Q: The target is an RNA 2',3'-cyclic phosphodiesterase from an unclassified Elusimicrobiota bacterium, possibly just one domain of it: MRLFVAVNISEDSKEKIFNIQTEFKRSSADVKWVEKENLHLTLKFLGEVAEDKLDSVKERIKQSFSGIKRFEICFEYTGAFPTEKFPKVLWIGISKGTVELKDISQKLENSLEELGFEKEKREFSAHLTIGRFRSNFGKEKLFDRIKKKQIEKITENIKSVFLMKSTLTPKGPIYNVIEEFQLEF

The starting design is a 71-residue minibinder: MTKLERKAEKLVEEFFNSNGVSNDIFMEFDGDYVYLSGDEDIDVLSESDNFELIKSGKDEDLYFAIFKLRQ

This is the structural model for those sequences.
């Protein structure tokens, strides 16, 4: 099963981000836009995981969150990976809560390595993917619209982390919650 | 495509062939910069003496990297 660990956002925040995506769609850029229901912030992608490892994965994730308190994040700006010149991923960035997310990410890397999940060698980059480019068509109009549009800050109170299952379909991925891990007050 | 970009492309292809990298890797060239993306870890090019890793990243199973051709 394809698994990842994520922070989910409220329905209100998903609606706000969907409105941002709608504005950017007016560029006619060749982007596969993330469905509103699928909007999330990935902490660690686990890839294909055998079902008999699931209980061990859950236990290690729970251990990683022991003693971590709820915190606030703020979505504030737009970016692209790797660059605007040859973009592959369009995302919304975090202006607040990056230290907390990085700390959680590091704890997950350390705990899951003991189960054989290779540590991510790349620096953690807190972002919320809103679309993936299929080609360079329309990218200049898109980035012009992004430069002219100031994104109103979107604040989230992060109360939980989630173990998610991804099922690929011809229409795109379907995400299911495997388990919720609540953070402390 | 410039002479520098063709040199960079040739060196990337030689390295990938020598290291058995045969997956679908998208390559874009801009001067001495090489932009790679694909469905597997492409940072192996950093082992080449010809390229400096400038930036790398991942979005779930999508890998991307920027290299600079050395001298």
């Amino acid at each position: 099963m394809r698994l990842f660990v994520a922070v989910n956002i409220s329905e209100d925040s998903k609606e706000k981000i969907f409105n941002i995506q709608t504005e950017f769609k007016r560029s006619s850029a060749d982007v596969k836009w993330v469905e509103k229901e699928n909007l999330h912030l990935t902490l660690k992608f686990l890839g294909e995981v055998a079902e008999d490892k699931l209980d061990s994965v859950k236990e290690r994730i729970k251990q990683s969150f022991s003693g971590i308190k709820r915190f606030e994040i703020c979505f504030e700006y737009t970016g692209a990976f790797p660059t605007e010149k040859f973009p592959k991923v369009l995302w919304i960035g975090i202006s607040k809560g990056t230290v907390e997310l990085k700390d959680i990410s590091q704890k997950l890397e350390n705990s899951l390595e003991e189960l054989g999940f290779e540590k991510e060698k790349r620096e953690f980059s807190a972002h919320l993917t809103i679309g993936r480019f299929r080609s360079n068509f329309g990218k200049e109009k898109l980035f012009d619209r992004i430069k002219k549009k100031q994104i109103e800050k979107i604040t989230e109170n992060i109360k939980s982390v989630f173990l998610m299952k991804s099922t690929l379909t011809p229409k795109g991925p379907i995400y299911n919650v495997i388990e919720e891990f609540q953070l402390e007050f | 495509m410039t002479k520098l970009e063709r040199k960079a492309e040739k060196l990337v292809e030689e390295f990938f062939n020598s290291n058995g990298v045969s997956n679908d890797i998208f390559m874009e060239f801009d001067g001495d910069y090489v932009y790679l993306s694909g469905d597997e870890d492409i940072d192996v090019l950093s082992e080449s003496d010809n390229f400096e890793l400038i930036k790398s990243g991942k979005d779930e199973d999508l890998y991307f990297a920027i290299f600079k051709l050395r001298q």

How does it sit?

A: Every structure and binding outcome here is computed, not measured. The binder's strands cover the target's F81, P82 and F86. Binder D59, E60 and D61 reach toward target H40, H127, T129, R2 and R132, while binder D41 and D43 pair with target R122.

Q: Round 1 makes the binder mutations E28->W, K55->L and D59->Q. E28 rests on target F86, K55 hydrogen-bonds to target P82's backbone, and D59 bonds to target H127, T129 and R132. Is the binder likely to be stickier?

A: No, likely far less sticky. No reliable pose emerges, so the new contacts are unknown. Losing D59's charge may matter, but the three mutations cannot be separated.

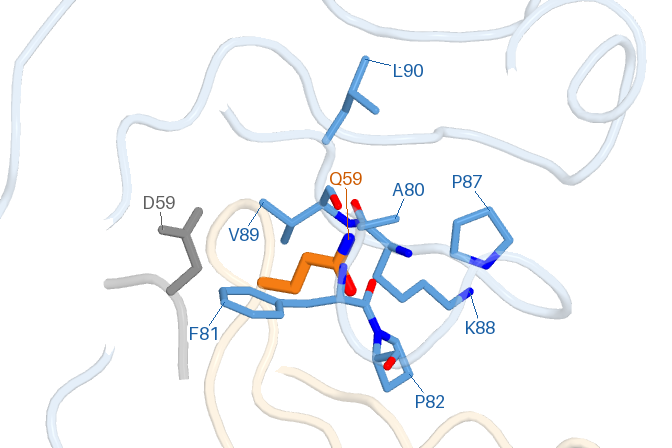
D59->Q laid onto the earlier pose near target F81, K88 and V89, with the old side chain gray, the new one orange and target residues blue. Only one of the repeated predictions is pictured each time, with dashes for its possible hydrogen bonds; the text follows the consensus of the predictions, so the two can differ.

Q: Round 2 tries Y35->W, where the tyrosine lies against target F86. What happens to affinity?

A: Predicted affinity falls. Tryptophan still meets F86, and binder D59 gains a backbone hydrogen bond to target R132, so the contacts don't explain the drop.

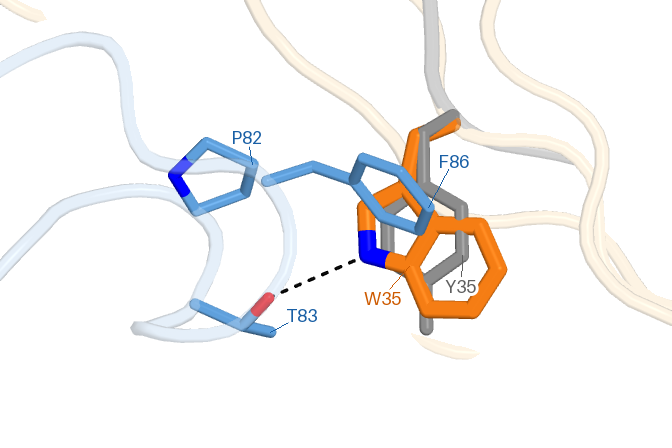
Y35->W beside target P82, T83 and F86.

Q: Round 3 pairs E28->D with S46->A. E28 touches target F86, and S46 has no lasting contact. Is this variant worse than the working design?

A: No, it is predicted to bind better and becomes the working design. D28 keeps F86 and adds a salt bridge to target K88 and a hydrogen bond to target N136. Binder D59 and D61 also gain bonds to target R132. A46 stays clear of the target, so the shorter acid is the likelier cause, though it is not tested alone.

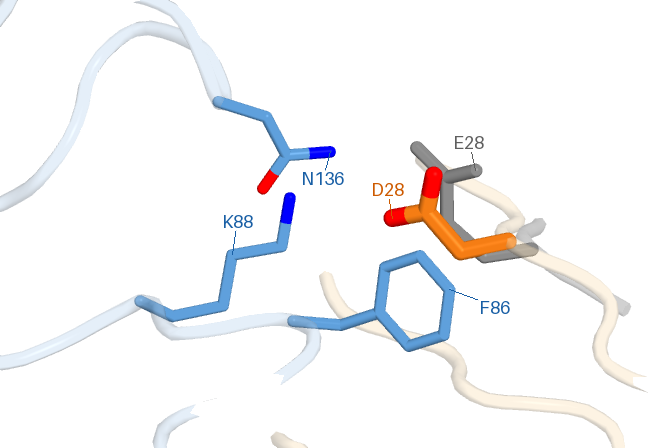
E28->D with target F86, K88 and N136.

Q: Round 4 brings F29->I, Y35->V and S56->W. F29 grazes target F86, Y35 rests on it, and S56 brushes target R122. Do they disrupt association?

A: Yes, the predicted association weakens. I29 loses touch, V35 keeps F86, and W56 lies against target K121 and R122. Binder D43 loses its salt bridge to R122, perhaps crowded out by the tryptophan, and D28 loses target N136.

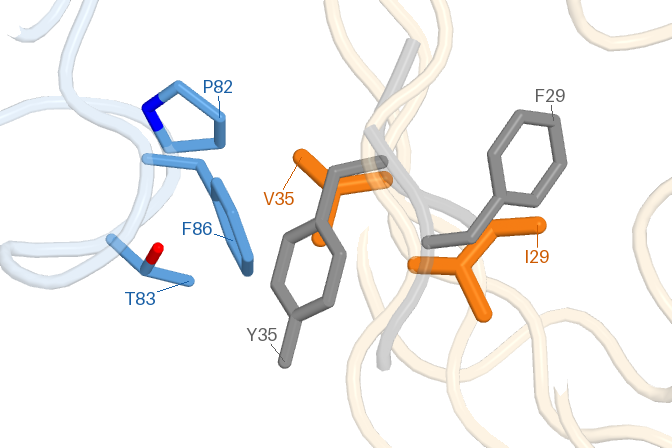
Y35->V and F29->I near target P82, T83 and F86.

Q: Round 5 tries K58->L and F64->I. K58 forms a salt bridge with target E120, and F64 covers target F81 and P82. Should this be stickier?

A: No, likely less sticky. Leucine cannot pair with E120, I64 holds only P82, and binder E60 loses its bridge to target R132. Either mutation could be responsible.

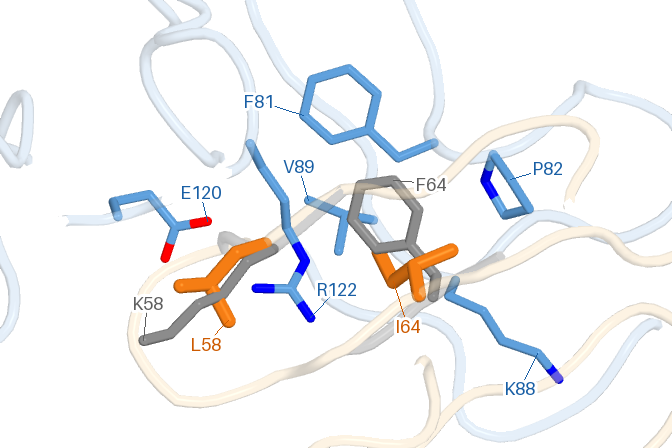
F64->I and K58->L among target F81, P82, E120 and R122.

Q: Round 6 combines G57->V, F64->I and I66->T. G57 skims target R122, F64 covers target F81 and P82, and I66 leans on P82. How does affinity respond?

A: Predicted affinity rises, and all three carry forward. V57 reaches F81, I64 meets F81, P82 and target V89, and T66 only grazes P82. Binder Y35 spreads onto target P82 and T83, and S56 bonds to R122, though a few contacts go, including K55's bond to P82. Since F64->I also appears in round 5, its value may depend on its neighbors, with valine supplying nonpolar surface that glycine lacks.

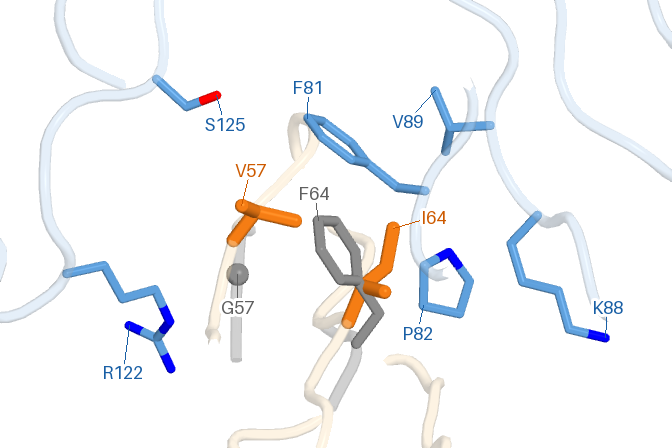
F64->I and G57->V near target F81, P82, V89 and R122.

Q: Round 7 makes D28->I, D59->E and E60->Y. D28 touches target F86, D59 bonds to target H127, T129 and R132, and E60 bonds to target H40 and Y175. Is it a worse binder?

A: Yes, it is predicted to be far worse, with no dependable pose. Two acids vanish and another lengthens, which plausibly upsets the polar pairing, but no single mutation can be blamed.

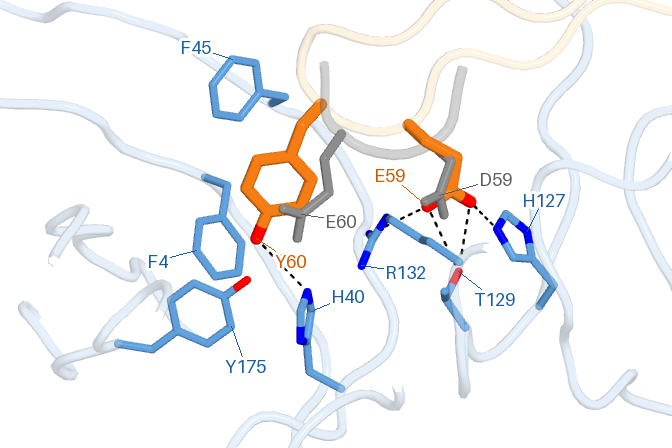
E60->Y and D59->E near target H40, H127, T129, R132 and Y175.

Q: Round 8 tries I64->W and T66->K. I64 sits against target F81, P82 and V89, while T66 just reaches P82. Is association disrupted?

A: Yes, severely in the prediction, and the binder finds no convincing placement. Tryptophan may be too large here, or lysine may suit this nonpolar patch poorly.

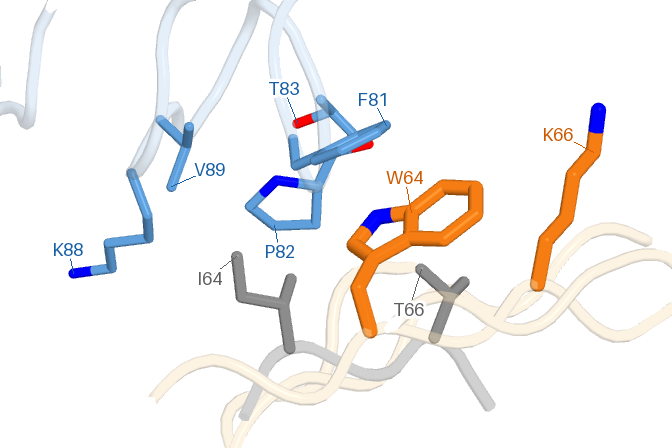
I64->W and T66->K near target F81, P82 and V89.

Q: Round 9 is L62->E, at a leucine that lightly touches target V89. Is that likely to be stickier?

A: No, likely less sticky, despite a new salt bridge to target R132. The contacts leave this unexplained, though another acid beside binder residues 59 to 61 may crowd like charges together.

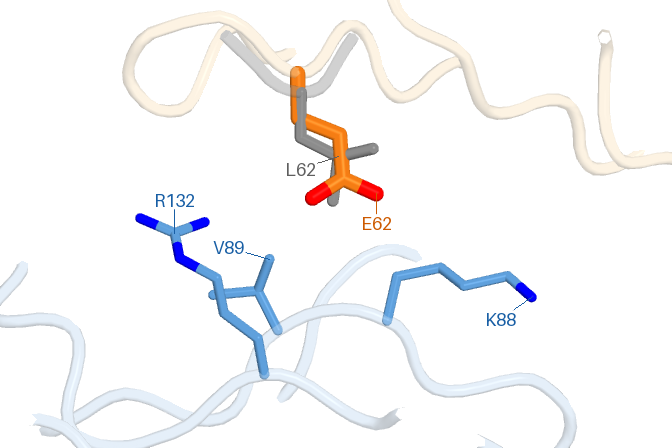
L62->E with target K88, V89 and R132.

Q: Round 10 is D59->Y. The aspartate nestles against target V89 and T129, hydrogen-bonds to T129 and H127, and pairs with R132. What does affinity do?

A: Predicted affinity falls steeply. Tyrosine still touches V89 and T129 but makes none of those bonds. Binder E60 also loses target H40, and D61 loses target R2. Packing apparently cannot replace this carboxylate.

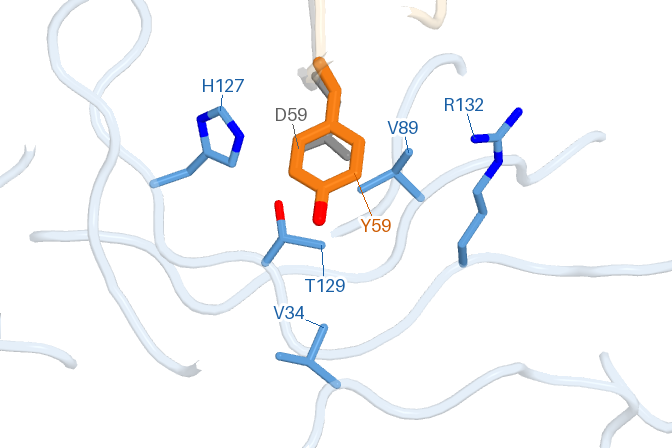
D59->Y among target V89, H127, T129 and R132.

Q: Round 11 is Y35->F, where the ring covers target P82, T83 and F86. Does it bind worse?

A: No, it is predicted to be about equivalent, and the working design keeps tyrosine. Phenylalanine covers the same residues, suggesting that the hydroxyl adds little.

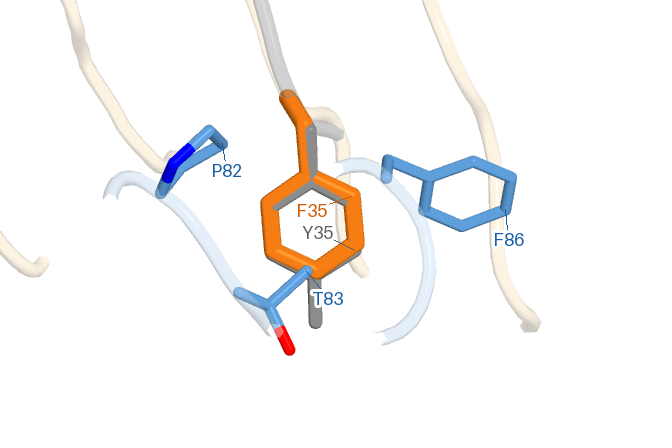
Y35->F against target P82, T83 and F86.

Q: Round 12 is D59->P, replacing the aspartate bonded to target H127, T129 and R132. Does that disrupt association?

A: Yes, the predicted disruption is large. Proline only skims target F81, V89 and H127, and binder I64 loses V89. As with tyrosine, the missing polar bonds are the likely cause, and proline may also strain the strand.

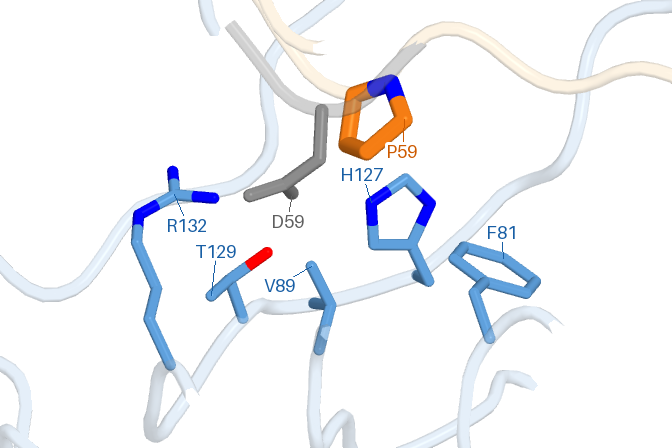
D59->P near target F81, V89, H127, T129 and R132.

Q: Round 13 is E60->D, at a glutamate that hydrogen-bonds to target H40 and Y175. Would the binder be stickier?

A: Yes, likely stickier, and this becomes the working design. D60 gives up Y175, bonds to target H40 and T42, and rests on target F45. Binder D59, D61 and L62 all gain contacts with target R132. The charge is unchanged, so the shorter reach probably lets the loop seat better.

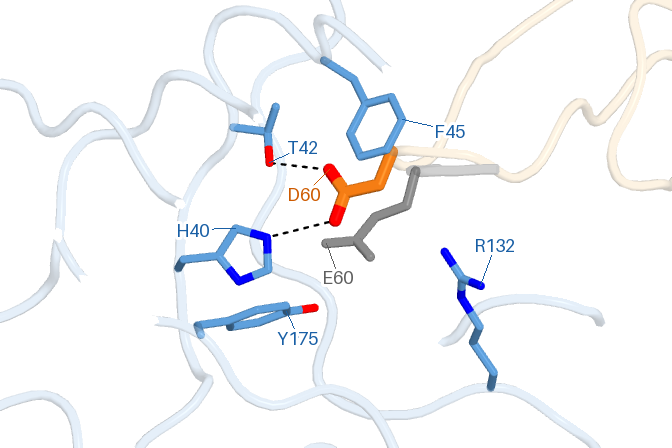
E60->D with target H40, T42, F45, R132 and Y175.

Q: Round 14 makes V57->I, D60->E and D61->S. V57 touches target F81, D60 bonds to target H40 and T42, and D61 pairs with target R2 and R132. Where does affinity go?

A: Predicted affinity drops. I57 keeps F81, E60 trades H40 and T42 for R132 and target Y175, and S61 loses both salt bridges. Undoing round 13 probably costs something, and the missing charge may add to it.

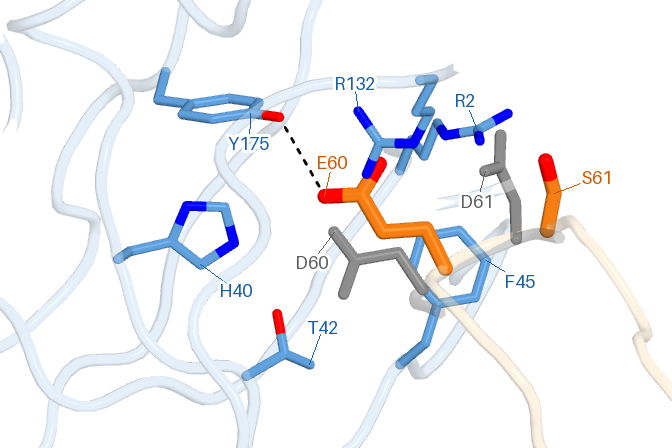
D60->E and D61->S near target R2, H40, T42, R132 and Y175.

Q: Round 15 tries Y35->W, D43->F and Y63->L. Y35 covers target P82, T83 and F86, D43 pairs with target R122, and Y63 lies against that arginine. Is this worse than the working design?

A: Yes, it is predicted to be worse. W35 keeps its partners, but F43 and L63 hardly reach R122. Binder D41 loses its bridge to R122, and binder K58 brings a like charge close. Weaker pairing there may contribute, though Y35->W is also unfavorable alone in round 2.

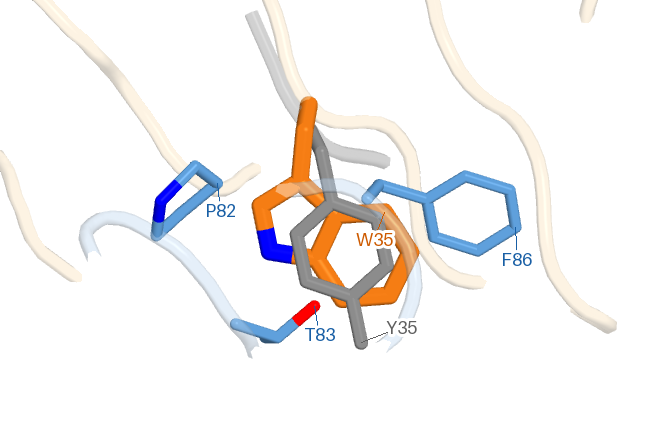
Y35->W over target P82, T83 and F86.

Q: Round 16 pairs D28->P with V57->I. D28 touches target F86 and bridges to target K88, while V57 meets target F81. Does association suffer?

A: Yes, it is predicted to. Both keep their packing partners, but proline cannot pair with K88, and binder D59 sits less closely on target T129. The lost bridge is a plausible cause, though isoleucine is never tested alone.

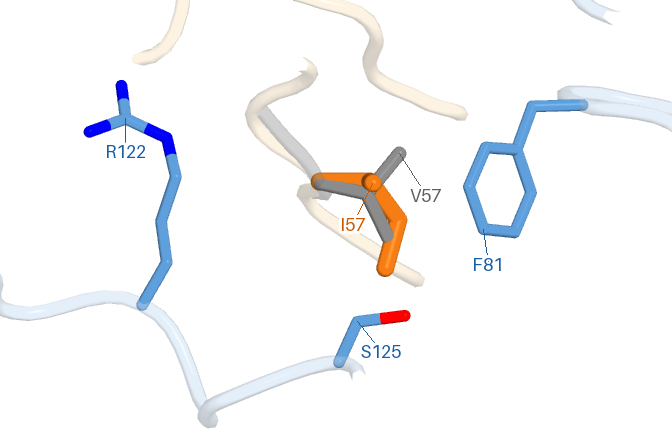
V57->I near target F81 and R122.

Q: Round 17 makes D41->S, K58->L and D61->V. D41 pairs with target R122, K58 brushes target F45, E120, R122 and H127, and D61 pairs with target R2 and R132. Is it likely stickier?

A: No, likely far less sticky. S41 loses contact, L58 remains peripheral, and V61 only rests on F45. Binder D60 also loses target H40 and T42. Removing acids that face arginines probably loosens the surrounding network.

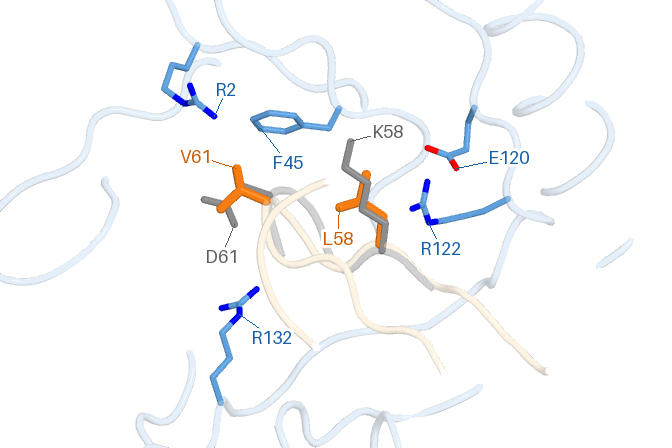
D61->V and K58->L near target R2, F45, E120, R122 and R132.

Q: Which design is best overall?

A: The round 13 design, carrying E28->D, S46->A, G57->V, E60->D, F64->I and I66->T. It has a confidently modelled interface and is predicted to bind far better than the start: MTKLERKAEKLVEEFFNSNGVSNDIFMDFDGDYVYLSGDEDIDVLAESDNFELIKSVKDDDLYIATFKLRQ

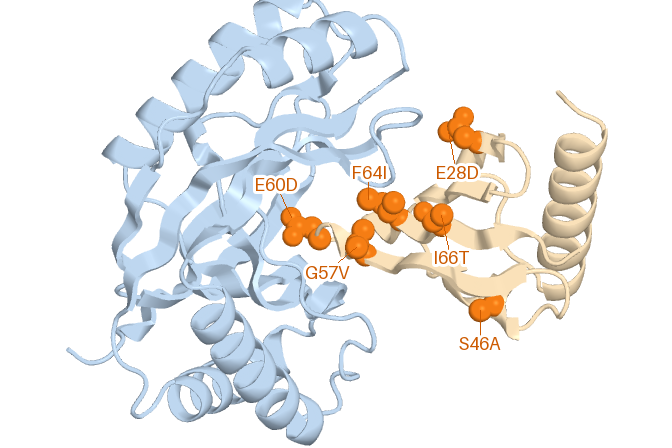
The final complex, with the target pale blue, the binder pale orange and side chains that differ from the start as orange spheres.

Q: What does this target want from a binder?

A: The predictions favor well-placed acids beside a compact nonpolar patch. The clearest cases are binder D59, facing target H127, T129 and R132, and D60, where the shorter acid reaches target H40 and T42. Combined mutations also support keeping D61 for target R2 and R132, D28 for target K88, and D41 and D43 for target R122.

For packing, they favor tyrosine or phenylalanine at binder position 35, over target P82, T83 and F86, and V57 together with I64 around target F81 and V89. They disfavor replacing D59, tryptophan at 35 and an extra acid at 62, and less certainly bulk at 56 or 64. A new salt bridge alone does not guarantee better predicted binding.